# Questions at an antibody–CdiI interface

Our target is a CdiI immunity protein domain-containing protein from Pseudomonas, possibly a single domain of it. The site spans several helices and neighbouring loops, mixing acidic side chains with aromatic and aliphatic ones.

Target sequence: MSTKFPELHDFFGAYFHQDWTVEHDAAEQVIDAFLVESDPEDLALVRHELDLLLEQRKGEMELREYLLRELSCYYCYWNEWESGDIWLRHIAKKLDNGI

Starting antibody Fv: VH: EVQLVQSGAEVKKPGESLKISCKGSGYNFTKSVVGWVRQMPGKGLEWMGMIFLRSSRIRYSPSFQGQVTISADKSITTAYLQWSSLKASDTAMYYCARWPLRKTDDYDIPWGQGTLVTVSS VL: DIVMTQTPLSSPVTLGQPASISCRSSQSLLDLFGEYALSWLQQRPGQPPRLLIYKASDRASGVPDRFSGSGAGTDFTLKISRVEAEDVGVYYCMQSFQGTETFGGGTKVEIK

Predicted structure:
């Protein structure tokens, strides 16, 4: 499968993998771990790709499938967030504060 | 590709300590999970526990909680299984295996070659 | 704790004939993403285990197409369409649901 967002795919696949709840009690802790463990260049690349993804303006159901299938994200964000767009913008805001 | 190489066979006496190793190779920075599996002579496979190498979080099977210690050295991608005081009932083959995190390029579970531990008087 | 029950314990098979191995879990292995956390392993005599099937039905790389997995919910099957001499060994189902692993008791496939 070709990767259009390789840095996002690496982030979601490594941090929000299928067993991520064994490592962390909450999704916020996962994001915080990524911020602490990653160097600034990697954070900036993820931040940039996040902008590109958000600018595609995918519909909510398309975004759920894309995050899972293309980016390997095993977090059911819809249980805690009104939309994937809102959740991804939350991540972007956290990245801005940590970069 | 990913390979797991375990330390050599051990012959020990009851009461002795032991630490066996599982060294991964074929990746520089691959977030992964290493699990330990016991196989007693002539018996099936028993999951002992696993370590998430990124977070160092450890999960033990209830049957092995408190019986062994799982650890890792992330700088050399090596996982360890350790007993403080061996029993004759610890005689078994011990395998490590790498459970893949869901990444696009990894749909396999590589296993180590096994470490035979013999505990006898 | 998820209990995995395998049948049969032993499956003697004539070369070239099919073999079928069943595995039942004590609860559904279907995750929130529509995937089954069920794998099949092969252990040839004197060797470490090897992955054959994951997600109940997907073959691992390099596994011959005579191996197939099926099932849903709590009931899963591994089939070998034509048993070859190299298929002798013990087969295990394994669940990986909830971040722990549980193996079935194993099924010995042997040539009669």

Nobody has measured binding here: every structure and outcome is a computed prediction. Numbering runs sequentially along each chain rather than following an antibody scheme. Binder residues are marked heavy-chain or light-chain, and unmarked residues are the target's. Each round mutates the working design, the best one so far.

## CDR-H2 and its neighbouring loops

Q: Round 1 pairs heavy-chain L101Y with light-chain F33I. The leucine rests on the target's H17, the phenylalanine on L68, Y74 and C76. Do these mutations bring stronger predicted binding?

A: No, predicted binding weakens greatly, and no reliable arrangement of the complex emerges. Crowding near H17 or lost aromatic packing could be responsible.

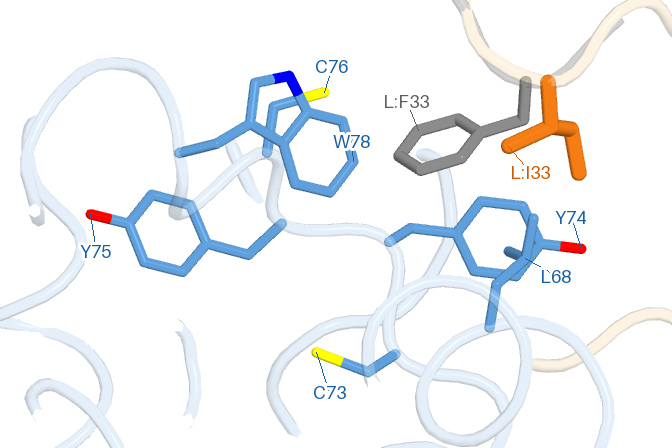
Light-chain F33I laid onto the earlier pose near L68, Y74 and C76, with the old side chain gray, the new one orange and target residues blue. Dashes in these pictures mark polar contacts in a single prediction; only those that persist from model to model count as bonds in the text.

Q: Round 2 tries heavy-chain S55L/R59G. The serine hydrogen-bonds to E23, and the arginine lies against V22. Is modelled binding tightened or loosened?

A: Much loosened, by the look of it, leaving the antibody's placement uncertain. Leucine lacks the hydroxyl and glycine has no side chain to pack, so either may hurt.

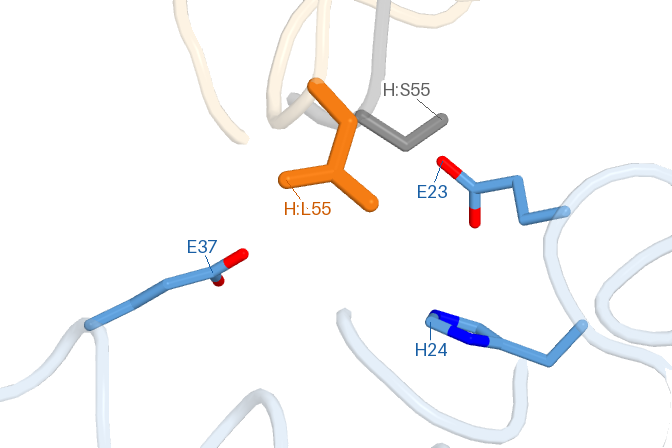
Heavy-chain S55L beside E23, H24 and E37.

Q: Round 3 combines heavy-chain K31I/F52H with light-chain G99M. The lysine touches A14, the phenylalanine sits among H17, D19, V22 and E23, and the glycine grazes D19 and V22. Would this help or hurt?

A: Hurt, severely, in a prediction that yields no dependable pose. A smaller, polar ring may pack poorly, or methionine may not fit.

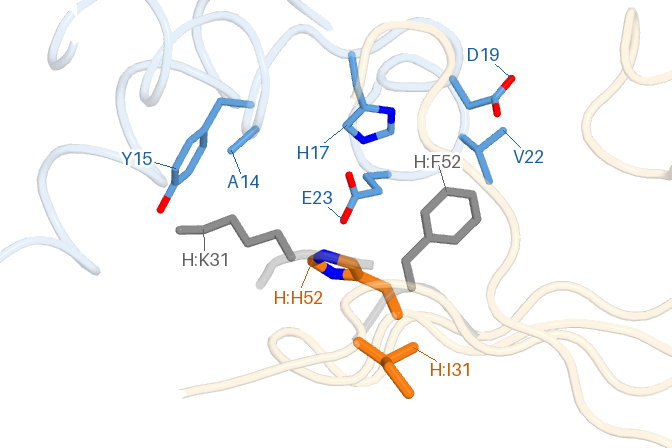
Heavy-chain K31I/F52H laid onto the earlier pose, near A14, H17 and V22.

Q: Round 4 makes heavy-chain L101V/R102Y. The leucine meets H17, while the arginine only brushes G13 and S72. Should we expect stronger binding?

A: No, computed binding weakens. Valine contacts H17 and D19, and tyrosine contacts A14 and H17, but the antibody shifts. Heavy-chain K31 leaves A14 and heavy-chain R54 loses its hydrogen bond to H24, which may outweigh the gains.

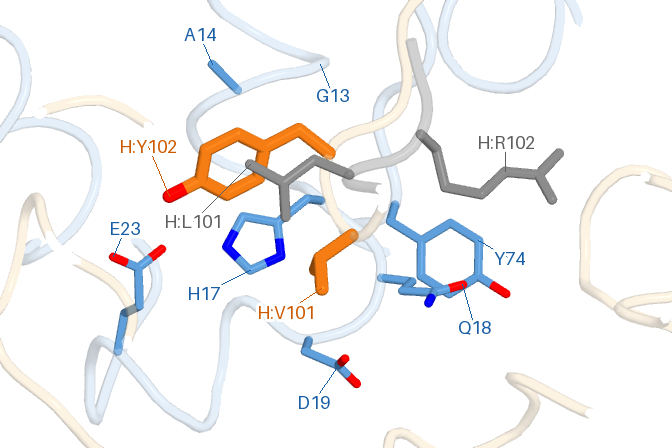
Heavy-chain L101V/R102Y with A14, H17 and D19.

Q: Round 5 joins heavy-chain F52R/R59W to light-chain F33L. The heavy-chain pair meets the target around V22, and the light-chain ring covers L68, Y74 and C76. Is binding tightened or loosened?

A: Sharply loosened, the prediction says, with no trustworthy contacts to inspect. Removing two packed rings is a plausible cause, as is tryptophan's bulk.

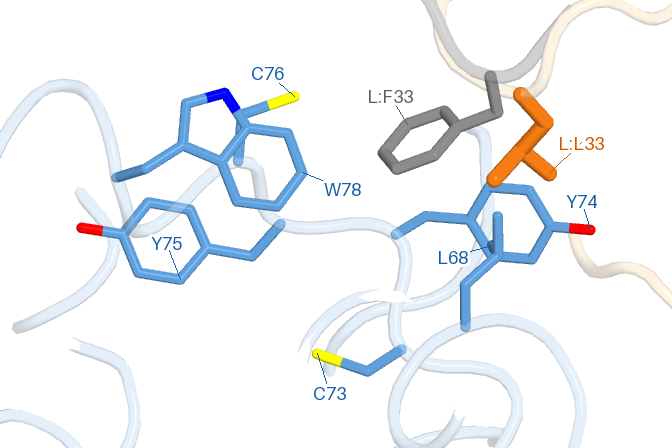
Light-chain F33L laid onto the earlier pose, beside L68, Y74 and C76.

Q: Round 6 takes heavy-chain R59D/R102A with light-chain F33L. The first arginine leans on V22, the second skims G13 and S72, and the ring lies by Y74. Help or hurt?

A: Hurt: the predicted interaction is far poorer and its geometry unresolved. Aspartate may be unwelcome near this acidic surface, though we cannot separate the three mutations.

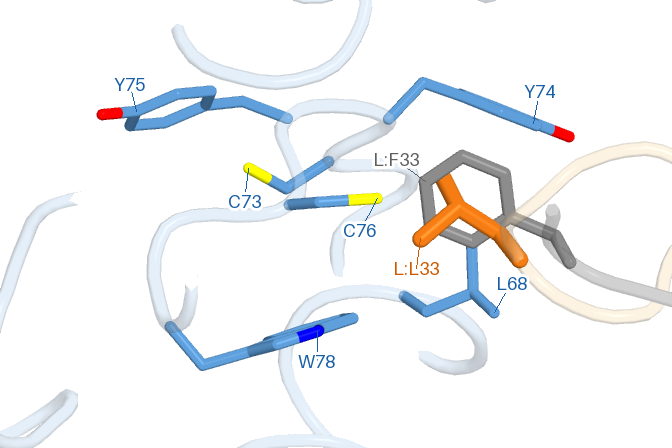
Light-chain F33L with L68, Y74, C76 and W78.

## CDR-H3 and the contacts flanking it

Q: Round 7 tests heavy-chain R102Y/T104Y. The arginine scarcely reaches G13 and S72, and the threonine just grazes H9. Does stronger binding result?

A: Yes, predicted binding strengthens, and both mutations enter the working design. Heavy-chain Y102 lies along H9, D10, G13, A14 and S72 and hydrogen-bonds to D10, while heavy-chain Y104 finds no lasting contact. The first tyrosine probably matters more, since G13, lacking a side chain, leaves room for a ring against the helix. Round 4 included that same mutation, so its companions evidently matter.

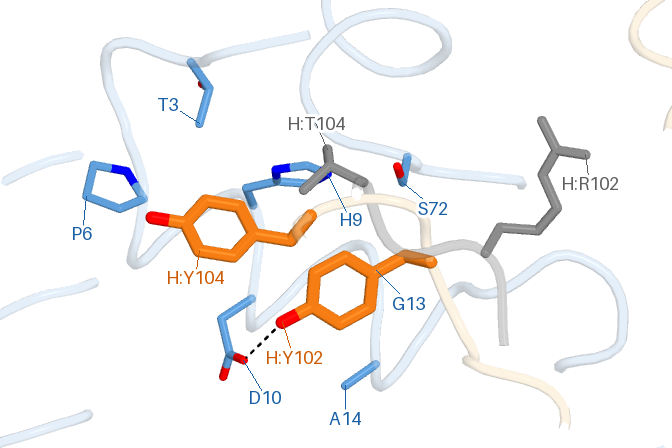
Heavy-chain R102Y/T104Y with H9, D10, G13 and S72.

Q: Round 8 brings heavy-chain F52N/R57L. Both old residues touch E23, and the ring also meets H17, D19 and V22. Is the hold tightened or loosened?

A: Loosened greatly in the model, which cannot settle on a placement. Asparagine probably cannot replace the ring's broad surface, though leucine may share the blame.

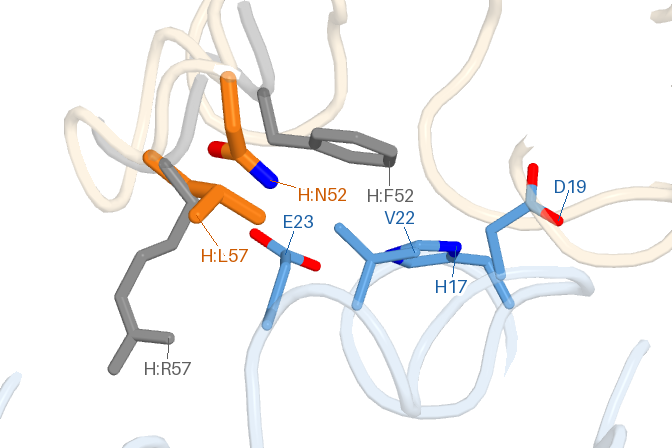
Heavy-chain F52N/R57L laid onto the earlier pose, near H17, D19, V22 and E23.

Q: Round 9 introduces heavy-chain V33I/K103Y/D106W. The lysine brushes H9 and S72, and the other two have no consistent target contact. Would this help or hurt?

A: Help, by prediction, and all three are kept. Heavy-chain Y103 nestles among L68, R69, S72 and Y74, hydrogen-bonding to R69 and, through its backbone, to S72. Heavy-chain W106 rests against Q18 and hydrogen-bonds to it, and the heavy-chain P100 backbone bonds there too. The isoleucine finds no steady partner.

The aromatics, offering both packing surface and polar groups, likely outweigh the costs. Some contacts disappear, including a hydrogen bond from light-chain E35 to Y74, and like charges now meet: light-chain K55 near R69, and light-chain E101 near D19.

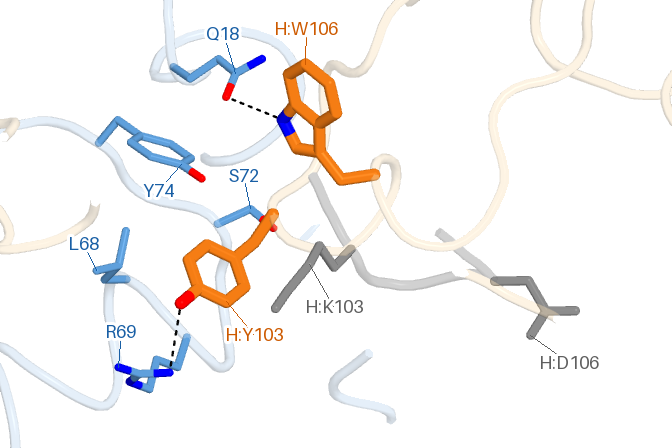
Heavy-chain K103Y/D106W near Q18, R69 and Y74, with the old binder laid onto the new pose.

Q: Round 10 makes heavy-chain R54G/Y103Q. The arginine forms salt bridges with E23 and E37, touches Y15, and hydrogen-bonds to H24 and the A14 backbone. The tyrosine occupies the patch around L68 and Y74. Does binding strengthen?

A: No, predicted binding falls steeply, and no convincing complex forms. Glycine can replace none of the arginine's side-chain bonds, probably the larger loss, although the ring goes too.

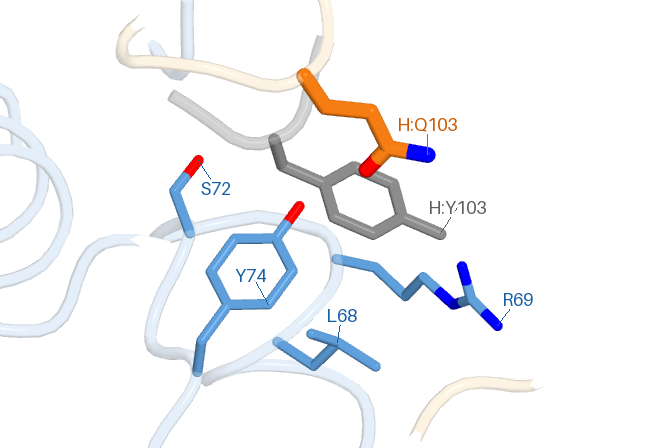
Heavy-chain Y103Q with L68, R69, S72 and Y74.

Q: Round 11 tries heavy-chain R54W/L101W. The arginine bridges E23 and E37, and the leucine now sits on G13 and H17. Tightened or loosened?

A: Far looser, as modelled, with the pose in doubt. Tryptophan offers the glutamates no positive charge, and a large ring near H17 may crowd the site, as suspected in round 1.

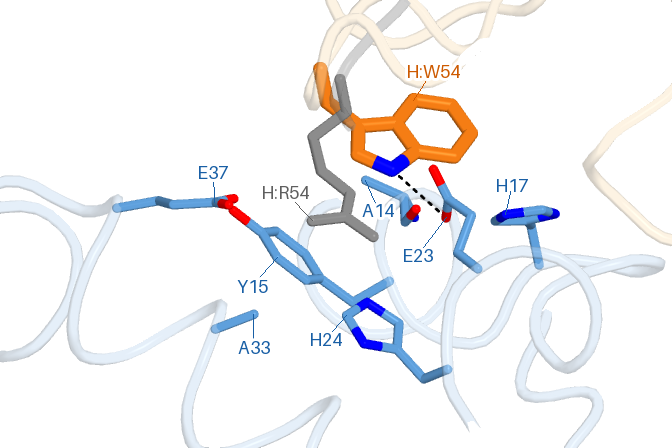
Heavy-chain R54W with Y15, E23, H24 and E37.

## The light-chain loops and adjoining CDR-H3

Q: Round 12 turns to light-chain L32D/E101R. The leucine touches C76, and the glutamate sits close to D19. Would the pair help or hurt?

A: Help, according to the prediction, and both join the working design. The aspartate still touches C76, while light-chain R101 forms a salt bridge with D19. Turning repulsion into attraction is the likeliest reason, although neither mutation is tested alone.

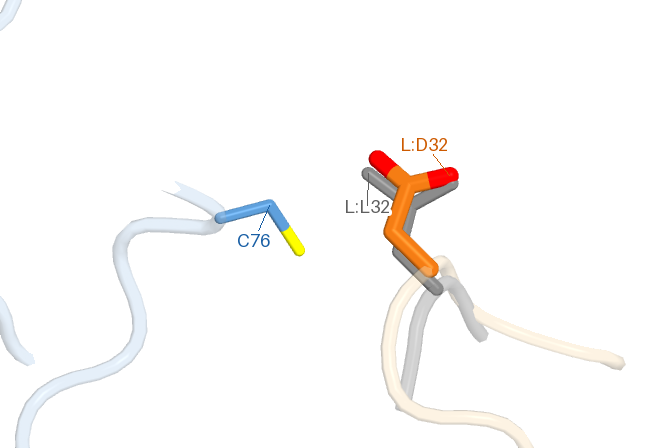
Light-chain L32D beside C76.

Q: Round 13 couples heavy-chain L101V with light-chain S96E. The leucine covers G13 and H17, and the serine has no regular target partner. Is stronger binding expected?

A: No, it is predicted to weaken. Glutamate hydrogen-bonds to Q18 and heavy-chain Y104 gains packing, but valine only skims G13, A14 and H17. Hydrogen bonds from heavy-chain R54 to A14 and heavy-chain P100 to Q18 vanish, perhaps making this a poor trade.

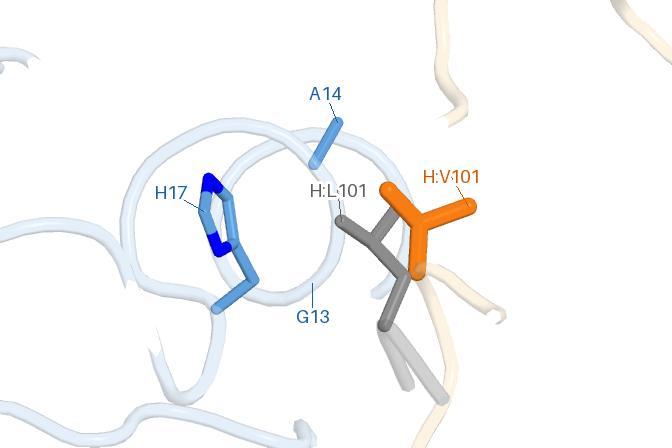
Heavy-chain L101V with G13, A14 and H17.

## Along the CDR-H3 loop

Q: Round 14 tests heavy-chain L101P/Y103R. The leucine lies on G13 and H17, the tyrosine on L68, R69, S72 and Y74. Is computed binding tightened or loosened?

A: Loosened, it seems. Proline keeps no steady contact, arginine moves to H9, and the same two hydrogen bonds disappear. Vacating both patches probably explains the decline.

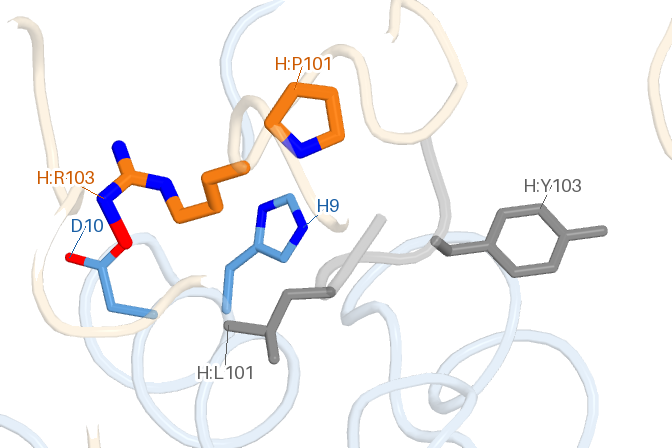
Heavy-chain L101P/Y103R near H9 and D10, with the old binder laid onto the new pose.

Q: Round 15 makes heavy-chain Y103L/Y104R. The first tyrosine fills the patch by L68 and Y74, while the second hardly reaches R69. Help or hurt?

A: Hurt, in the model. Leucine touches Q18 and Y74, while arginine reaches M1 and hydrogen-bonds to H9 and the R69 and E70 backbones. These gains apparently cannot repay the ring's packing and, once again, the lost bonds to A14 and Q18.

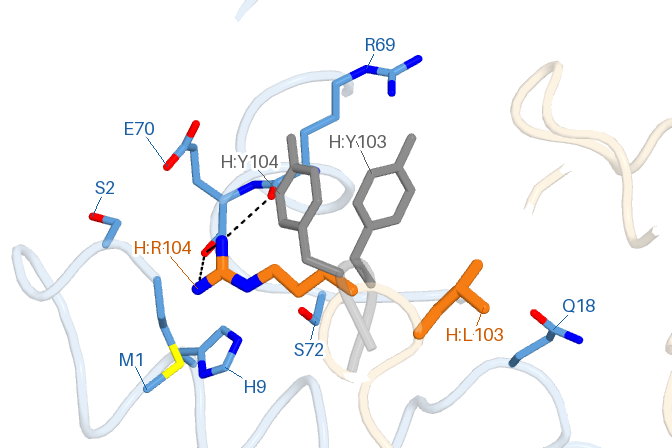
Heavy-chain Y103L/Y104R with M1, H9, Q18, R69 and E70.

Q: Round 16 tries heavy-chain P100G/L101V. The proline's backbone bonds to Q18, and the leucine contacts G13 and H17. Does binding become stronger?

A: No; predicted binding roughly matches the working design, which stays unchanged. Glycine loses the bond, but heavy-chain Y107 supplies another to Q18, and valine sits against G13, A14 and H17. Gains and losses plausibly cancel.

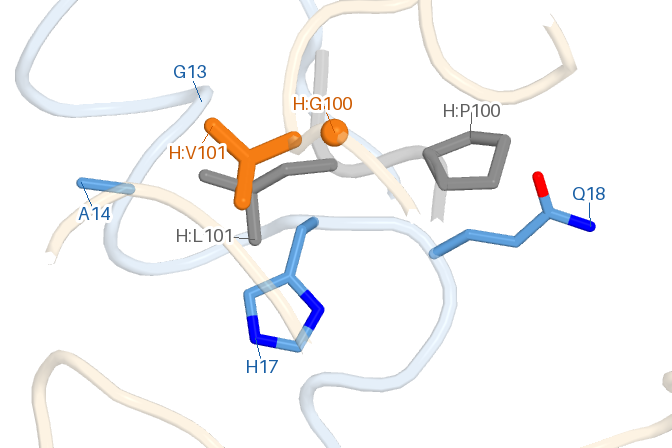
Heavy-chain P100G/L101V with G13, A14, H17 and Q18.

Q: Round 17 combines heavy-chain L101V/I109S with light-chain S96E. Only the leucine touches the target consistently, at G13 and H17. Is binding tightened or loosened?

A: Loosened, by prediction. Valine keeps those contacts, glutamate merely grazes Q18, and heavy-chain W106 loses its hydrogen bond there. Disturbance around Q18 may contribute, but the contacts do not reveal what replacing the isoleucine does.

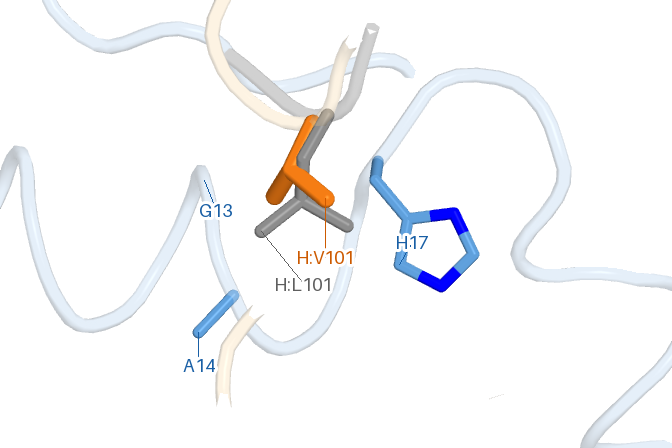
Heavy-chain L101V beside G13, A14 and H17.

## The whole interface

The best design comes from round 12 and is predicted to bind far better than the start. It carries heavy-chain V33I/R102Y/K103Y/T104Y/D106W and light-chain L32D/E101R.

Final sequences: VH: EVQLVQSGAEVKKPGESLKISCKGSGYNFTKSIVGWVRQMPGKGLEWMGMIFLRSSRIRYSPSFQGQVTISADKSITTAYLQWSSLKASDTAMYYCARWPLYYYDWYDIPWGQGTLVTVSS VL: DIVMTQTPLSSPVTLGQPASISCRSSQSLLDDFGEYALSWLQQRPGQPPRLLIYKASDRASGVPDRFSGSGAGTDFTLKISRVEAEDVGVYYCMQSFQGTRTFGGGTKVEIK

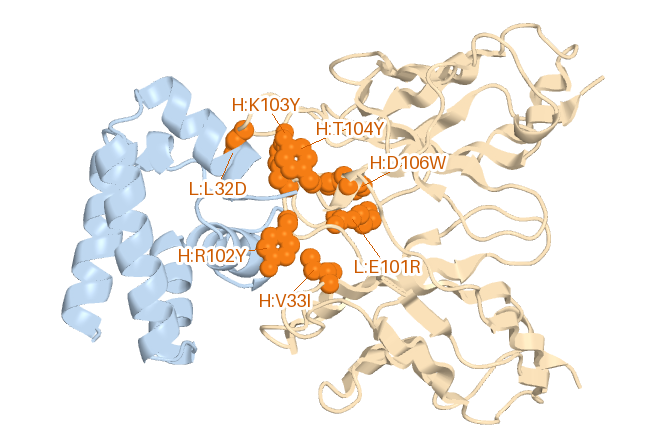
The final complex, with the target pale blue, the binder pale orange and side chains that differ from the start as orange spheres.

What does this target want? The predictions favor keeping the positive charge of heavy-chain R54 between E23 and E37, the hydroxyl of heavy-chain S55 by E23, and the rings of heavy-chain F52 near H17 and light-chain F33 near Y74. They favor aromatics capable of hydrogen bonding in CDR-H3: heavy-chain Y102 by D10, heavy-chain Y103 by S72 and Y74, and heavy-chain W106 at Q18. Light-chain position 101 suits arginine opposite D19, while heavy-chain position 101 suits a medium aliphatic residue, with leucine safer than valine.

Because the mutations come in groups, these preferences are inferences. Taken together, the predictions argue against removing packed rings, placing bulky aromatics or proline at heavy-chain position 101, putting acids near Q18 and D19, and adding contacts at the expense of established hydrogen bonds to A14 and Q18.